An aspartate in a target loop, right beside another aspartate, puts a patch of negative charge on a site otherwise rich in aromatic and aliphatic side chains. The target is a nuclear transport factor 2 family protein from Nocardioides, and the binder is a nanobody. Every structure and binding effect described here comes from computation, not from experiment.

Target: MTDLPPDLLPDLPPVVAAYVAADAGTDLDAFVALFAETAVVVDDGRTFSGREGVRSWKAQTTSEFTYETSLVSHERLAAGQHRVVGHLTGDFPGGEVDLTYTFVIAEEVIERLEIDA

Starting nanobody: QVQLVESGGGLVQPGGSLRLSCAASGFIYSILAMGWYRQAPGKQRELVARFRVGGGIRYADSVKGRFTISGDNAKNTVYLQMNSLKPEDTAVYYCNAKARLDPDTPVPEEYWGQGTQVTVSS

Modelled complex:
Amino acid sequence: MTDLPPDLLPDLPPVVAAYVAADAGTDLDAFVALFAETAVVVDDGRTFSGREGVRSWKAQTTSEFTYETSLVSHERLAAGQHRVVGHLTGDFPGGEVDLTYTFVIAEEVIERLEIDA
Amino acid sequence: QVQLVESGGGLVQPGGSLRLSCAASGFIYSILAMGWYRQAPGKQRELVARFRVGGGIRYADSVKGRFTISGDNAKNTVYLQMNSLKPEDTAVYYCNAKARLDPDTPVPEEYWGQGTQVTVSS
Repeated sequence: MTDLPPDLLPDLPPVVAAYVAADAGTDLDAFVALFAETAVVVDDGRTFSGREGVRSWKAQTTSEFTYETSLVSHERLAAGQHRVVGHLTGDFPGGEVDLTYTFVIAEEVIERLEIDA
Repeated sequence: QVQLVESGGGLVQPGGSLRLSCAASGFIYSILAMGWYRQAPGKQRELVARFRVGGGIRYADSVKGRFTISGDNAKNTVYLQMNSLKPEDTAVYYCNAKARLDPDTPVPEEYWGQGTQVTVSS
């Protein structure tokens, strides 16, 4: 589950594919390393700053829900800015949902990620 | 229009357990988050437990290890299993959902239930 087949989404930045793979894995250090030291994540109205903030955000998982993510579309909004839609399936209520990710990427790391914003 | 309906509240002794349910009704395209908040008299409403699809589950520190949020992927229903209840858990418990009602809705909306009372007293 560490590999994502990105050939269905032309021009997808490699760090986005790495994000999806690392998000599915258990290596928190590898996940955090995809982000800039000054990165910002905005998720569900909450803001997490820096790599420590990203670590805290990712660590907030439990075993009650599991999911798989398939990337289904990609749009470049501007230089370094990408909107990606992921289709999630799992054991959460409703069983499926589409999430919109807005990535700001510079120098092959994530500087900002907004989810469903 | 979506309605959230809570059930399962009641009076329970300290150390007891309750299981709350929240069912979402109406046409729903997708649910992005669901969870539970509570409000005790004289206090602000506070998060108890909330899952966000793709973002994990958050629990208030005061309930970690005692409360568990769960759901059913075939239904628009979320549950809160509350164990080892304490008098300080006494509150009205509200269900919350963030959802889109159709695929063309650009911004998901927040929905709240009317609440269910949980009272922990000897």

Numbering is sequential along each chain, with no antibody scheme. Every mutation is in the nanobody, and each mutant is built on and compared with the template, the best design so far.

In CDR2, the binder's Arg52 forms a salt bridge with target Asp43, and its Arg58 lies against the like-charged target Arg46. What comes of changing arginine 52 to asparagine and arginine 58 to tyrosine?

Result: Predicted binding is about the same, and the template stays. Asn52 hydrogen-bonds to Asp43, while Tyr58 rests on the target's Arg46 and Phe48. Relief from repulsion may offset the lost salt bridge.

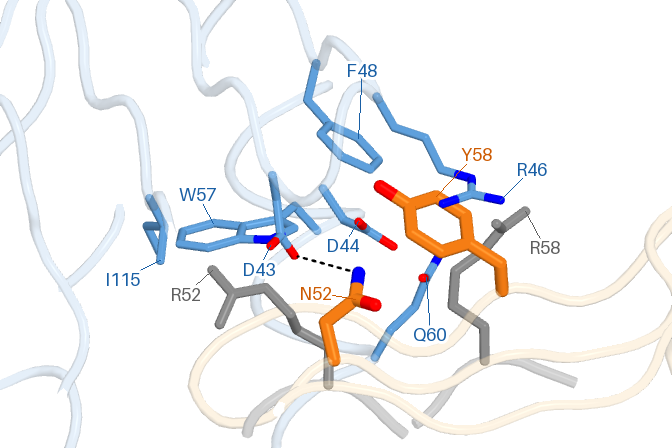
Arginine 52 to asparagine and arginine 58 to tyrosine near Asp43 and Arg46, with old side chains gray, new ones orange and target residues blue. Throughout, dashed lines are the polar contacts of just the one model drawn; the description keeps to bonds found in a majority of the models.

Phe51 of CDR2 nestles against the target's Phe65, Phe92 and Pro93. How does phenylalanine 51 to tyrosine fare?

Result: The mutation is predicted to leave binding essentially unchanged and is not kept. Tyrosine touches the same residues, so the ring probably does the work.

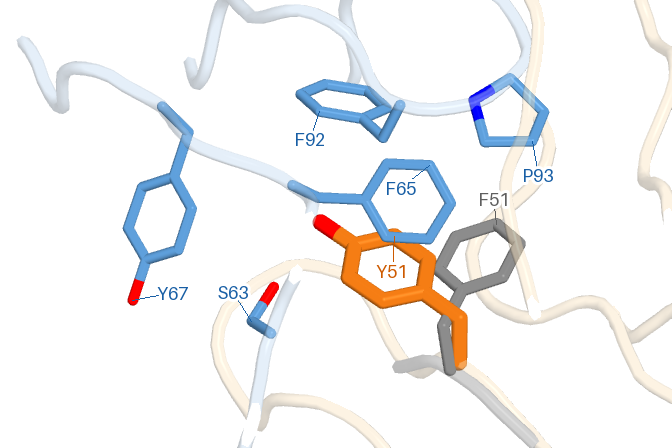
Phenylalanine 51 to tyrosine, with target Phe65, Phe92 and Pro93.

Ser30 of CDR1 touches target Val97. What does serine 30 to arginine do?

Result: Little changes in predicted binding, so serine stays. Arg30 forms a salt bridge with target Glu96, but the binder's Lys98 loses its bridge to target Asp44, perhaps an even trade.

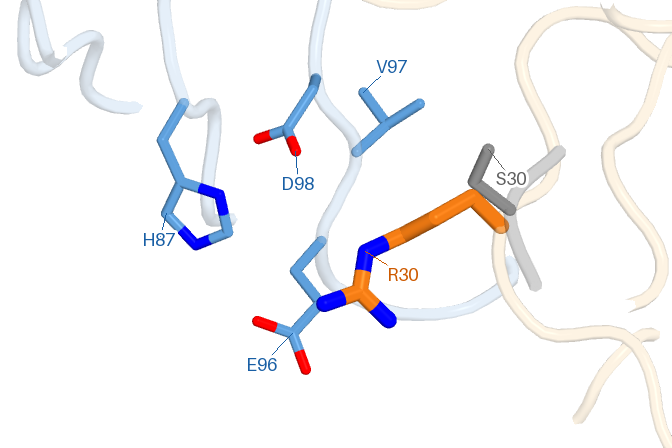
Serine 30 to arginine, with target Glu96 and Val97.

Its neighbor Ile31 only grazes target Val97. What about isoleucine 31 to valine?

Result: This mutation is predicted to diminish binding and is dropped. The mutant has no reliable pose, and so slight an original contact does not explain the loss.

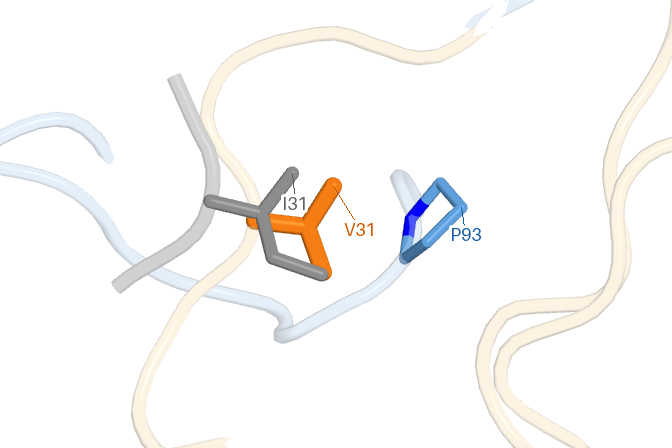
Isoleucine 31 to valine, with target Pro93.

Val53 of CDR2 sits among the target's Leu88, Phe92 and Val97. What follows from valine 53 to glutamate?

Result: Glutamate is predicted to diminish binding sharply, and the template stands. No dependable pose emerges, probably because burying a charge among hydrophobic side chains is costly.

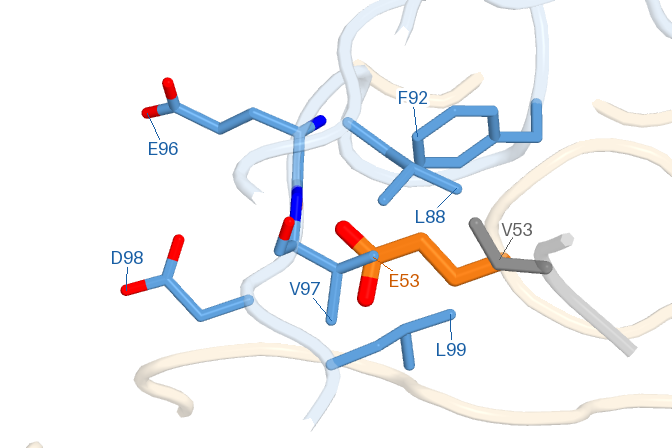
Valine 53 to glutamate, laid onto the template's pose, with target Leu88, Phe92 and Val97.

Beside the Arg52 salt bridge to target Asp43, the backbone of the binder's Gly54 hydrogen-bonds to target Tyr67. What is the effect of arginine 52 to phenylalanine with glycine 54 to tyrosine?

Result: The pair is predicted to diminish binding greatly and is set aside. The pose is uncertain. Lost charge, crowding at position 54 or both could be responsible.

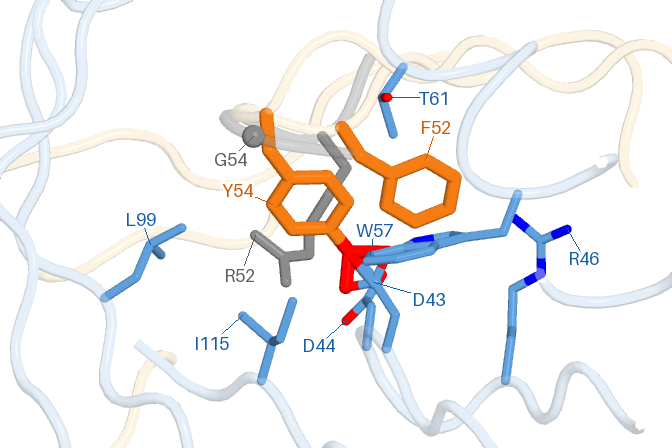
Arginine 52 to phenylalanine and glycine 54 to tyrosine, with target Asp43, Trp57 and Leu99.

Leu32 of CDR1 contacts the target's Val97, Leu99 and Asp116, and Ile57 of CDR2 leans on target Phe65. How do leucine 32 to isoleucine and isoleucine 57 to threonine perform?

Result: Together they are predicted to boost binding, and this mutant becomes the template. Ile32 touches target Val97 and Ala117, and Thr57 hydrogen-bonds to target Thr62. The binder's Tyr59 and Arg100 gain hydrogen bonds to target Glu64 and the Ala117 backbone, respectively. These polar contacts may explain the gain, though neither mutation can be credited alone.

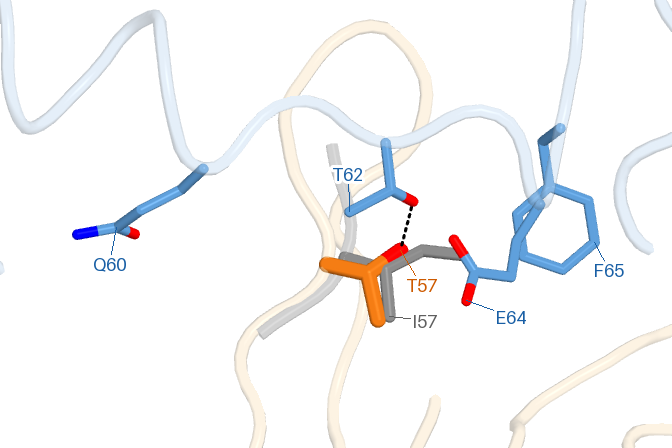
Isoleucine 57 to threonine, with target Thr62, Glu64 and Phe65.

With the binder's Thr57 now bonded to target Thr62, what does threonine 57 to histidine bring?

Result: Histidine is predicted to diminish binding, so threonine remains. His57 touches target Ser63 and makes a backbone bond with target Gln60, but the Thr62 bond goes, as does the binder's Tyr59 contact with Glu64. The ring may fit this target loop less well.

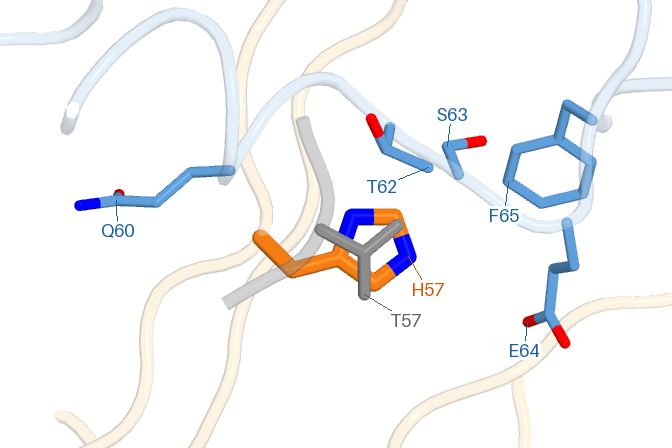
Threonine 57 to histidine, with target Gln60, Thr62 and Ser63.

The binder's Gly54 bonds to target Tyr67, and Arg100 of CDR3 to the backbone of target Ala117. What happens with glycine 54 to phenylalanine and arginine 100 to tyrosine?

Result: The mutant is predicted to diminish binding severely and is discarded. It has no trustworthy pose. A ring at position 54 is again suspect, though losing the arginine may also matter.

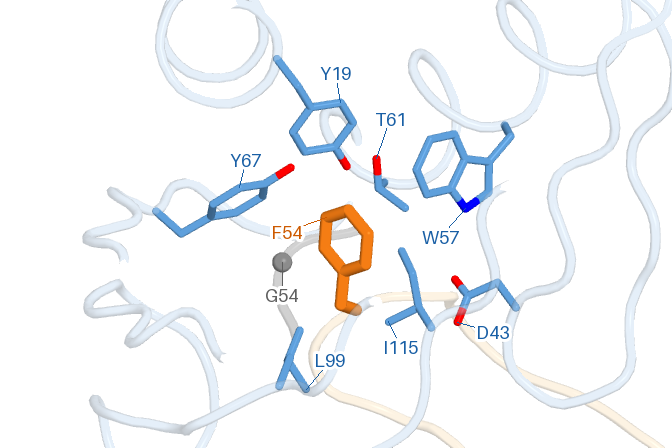
Glycine 54 to phenylalanine, with target Trp57, Tyr67 and Leu99.

In CDR2, Arg50 forms a salt bridge with target Asp44, and Gly55 brushes target Thr61. What of arginine 50 to aspartate with glycine 55 to glutamine?

Result: These mutations are predicted to diminish binding markedly, and neither is kept. Gln55 hydrogen-bonds to the target's Asp43 and Thr61, but Asp50 finds no stable partner. Reversing a charge beside the acidic patch is a plausible cause.

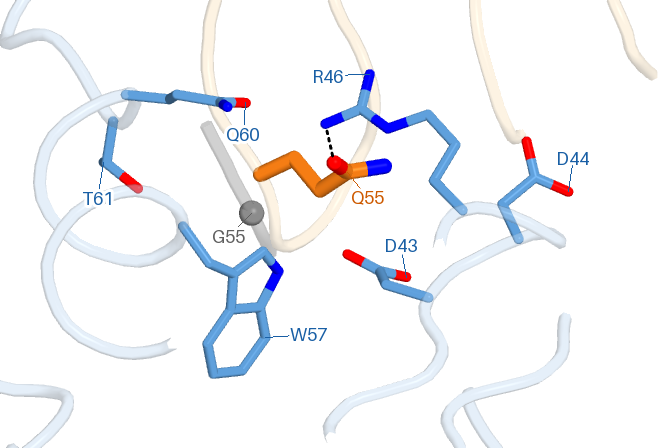
Glycine 55 to glutamine, with target Asp43 and Thr61.

The binder's Ile31 lightly touches target Pro93 and Val97, while its Arg50 pairs with Asp44. Where do isoleucine 31 to glutamine and arginine 50 to glycine lead?

Result: This combination is predicted to diminish binding steeply, leaving the template in place. No convincing pose is found. Losing the salt bridge may contribute, but position 31 has also proved sensitive alone.

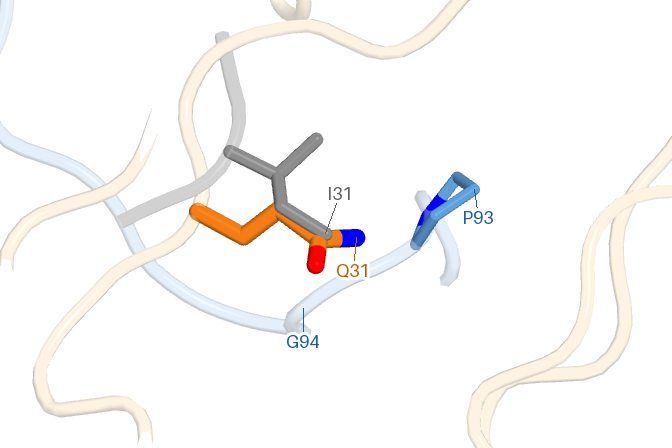
Isoleucine 31 to glutamine, with target Pro93 and Gly94.

The binder's Arg58 still lies against target Arg46, positive beside positive. What does arginine 58 to glutamate do?

Result: The reversal is predicted to diminish binding and is not adopted. Glu58 does form a salt bridge with Arg46, but the binder loses hydrogen bonds to target Tyr67 and Gly94. Extra negative charge may be unwelcome near the target's aspartates.

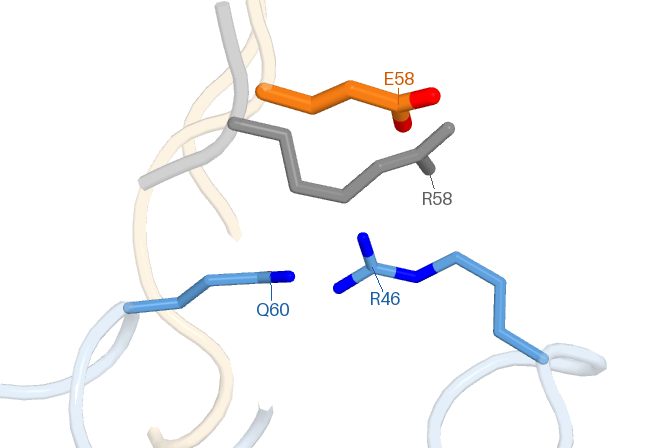
Arginine 58 to glutamate, with target Arg46 and Gln60.

Besides pairing with target Asp43, the binder's Arg52 touches target Asp44 and Ile115. How does arginine 52 to lysine compare?

Result: Lysine is predicted to boost binding and enters the template. It keeps the salt bridge and gives up Ile115. The binder's Thr57 gains a hydrogen bond to target Ser63, while its Gly54 loses the one to Tyr67. A slimmer cation may fit better between the aspartates.

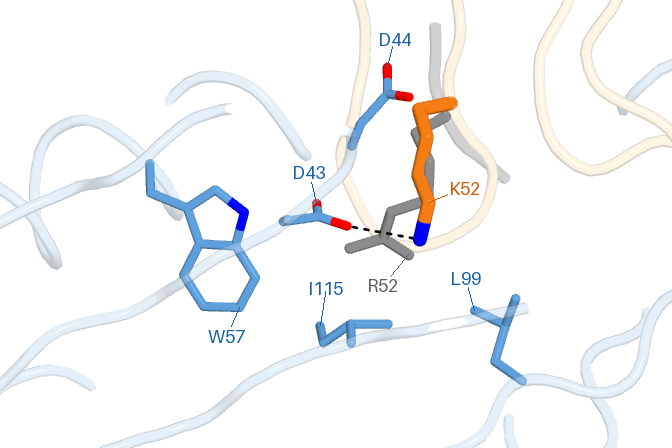
Arginine 52 to lysine, with target Asp43, Asp44 and Ile115.

The binder's Val53 lies against target Leu88, Phe92 and Val97, and its Gly55 backbone now bonds to target Gln60. What results from valine 53 to phenylalanine and glycine 55 to leucine?

Result: The pair is predicted to diminish binding heavily and is left behind. Phe53 reaches the target's Tyr67, Leu88, Phe92 and Leu99, and Leu55 its Asp43, Arg46 and Phe48. However, the binder's Met34 leaves target Pro93, and its Thr57 loses bonds to Gln60 and Ser63. The added bulk may displace CDR2.

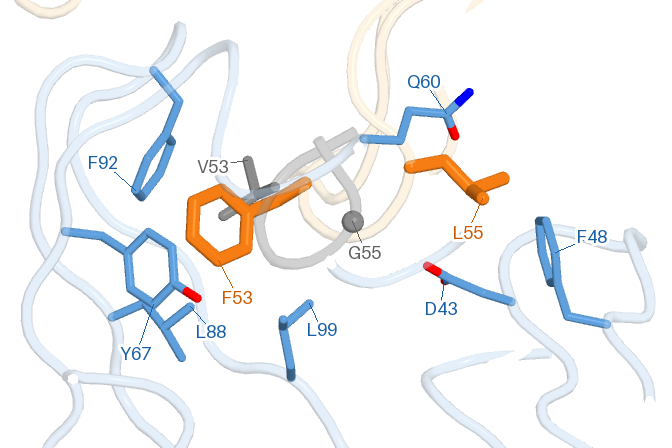
Valine 53 to phenylalanine and glycine 55 to leucine, with target Asp43, Phe48, Leu88 and Phe92.

Starting from those same Val53 and Gly55 contacts, what results from valine 53 to alanine and glycine 55 to serine?

Result: This mutant is predicted to boost binding and takes over as template. Ala53 touches target Leu99. Ser55 hydrogen-bonds to target Asp43, rests on Trp57 and bonds through its backbone to Thr61, and the binder's Gly54 regains Tyr67. Small side chains may let the loop settle, though their separate shares are unknown.

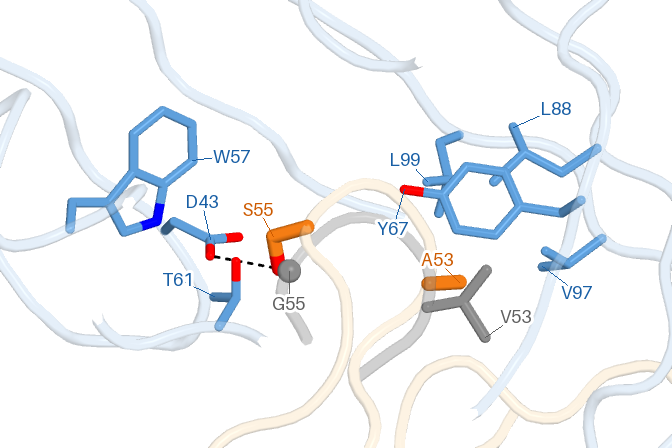
Valine 53 to alanine and glycine 55 to serine, with target Asp43, Trp57, Thr61 and Leu99.

The binder's Gly54 now holds target Tyr67, and its Ser55 holds Asp43, Trp57 and Thr61. What about glycine 54 to tyrosine with serine 55 to tyrosine?

Result: The tyrosines are predicted to diminish binding drastically and are not retained. The pose shifts, with Tyr54 among target Phe65, Leu88, Phe92, Val97 and Leu99, and Tyr55 bonded to Asp43. The binder's Ser30, Met34 and Phe51 all lose contacts, suggesting that the rings fit only by dislodging other residues.

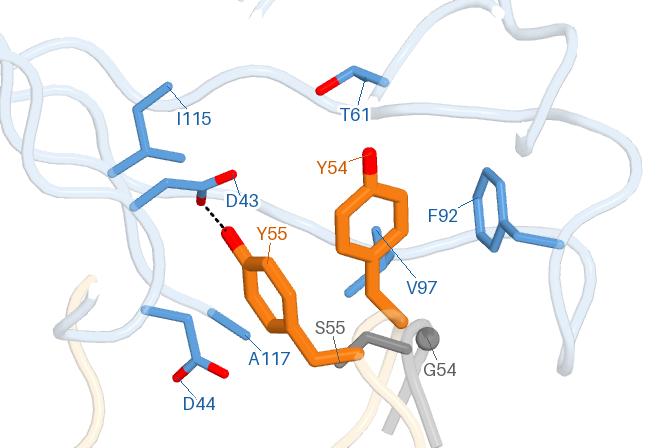
Glycine 54 to tyrosine and serine 55 to tyrosine, with the template laid onto the mutant's pose, near target Asp43, Phe92 and Val97.

The binder's Ala53 rests on target Leu99. What is the effect of alanine 53 to lysine?

Result: Lysine is predicted to diminish binding, so alanine stays. Lys53 stretches along target Phe92 and Val97 to bond with the Pro93 backbone, while the binder's Ser55 loses target Trp57. A long, charged side chain seems poorly suited to this hydrophobic patch.

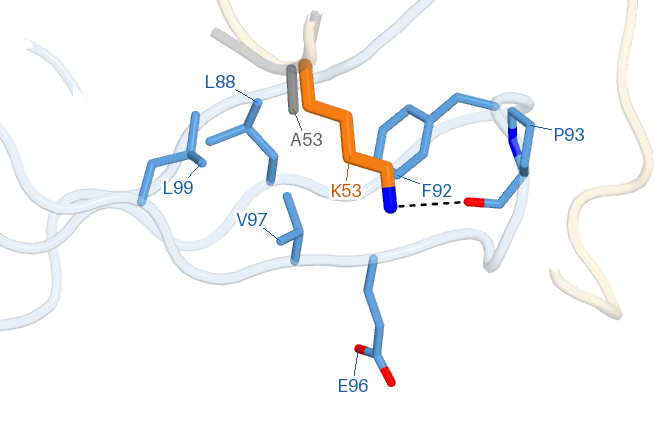
Alanine 53 to lysine, with target Phe92, Pro93, Val97 and Leu99.

The best design overall carries leucine 32 to isoleucine, arginine 52 to lysine, valine 53 to alanine, glycine 55 to serine and isoleucine 57 to threonine. It is predicted to bind far better than the starting nanobody, with a confidently modelled interface.

Final nanobody: QVQLVESGGGLVQPGGSLRLSCAASGFIYSIIAMGWYRQAPGKQRELVARFKAGSGTRYADSVKGRFTISGDNAKNTVYLQMNSLKPEDTAVYYCNAKARLDPDTPVPEEYWGQGTQVTVSS

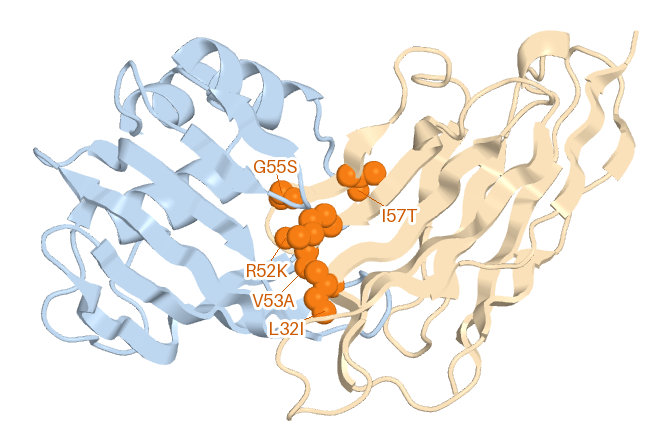
The final complex, with the target pale blue, the binder pale orange and side chains that differ from the start as orange spheres.

What does this target want from a binder? The predictions favor an interface carried mainly by CDR2. Positive side chains face the target's aspartates: Lys52 pairs with Asp43, and Arg50, Arg58 and Lys98 with Asp44. An aromatic ring at binder position 51 covers target Phe65, Tyr67 and Phe92. Binder positions 53 to 55 do best small, with alanine against target Leu99, glycine beside Tyr67 and serine bonded to Asp43. The binder's Thr57 and Tyr59 hold the target loop at Thr62 and Glu64, its Ile32 touches Val97 and Ala117, and its framework Asn73 and Lys75 make backbone bonds to target Gly95 and Gly94.

The predictions argue against charge at binder position 53, glutamate at 58, histidine at 57 and even a modest trim of Ile31. They also disfavor bulky side chains at 53 to 55 and the loss of Arg50, although that evidence comes mostly from paired mutations. A new salt bridge or broader packing is no guarantee of better predicted binding when other contacts give way.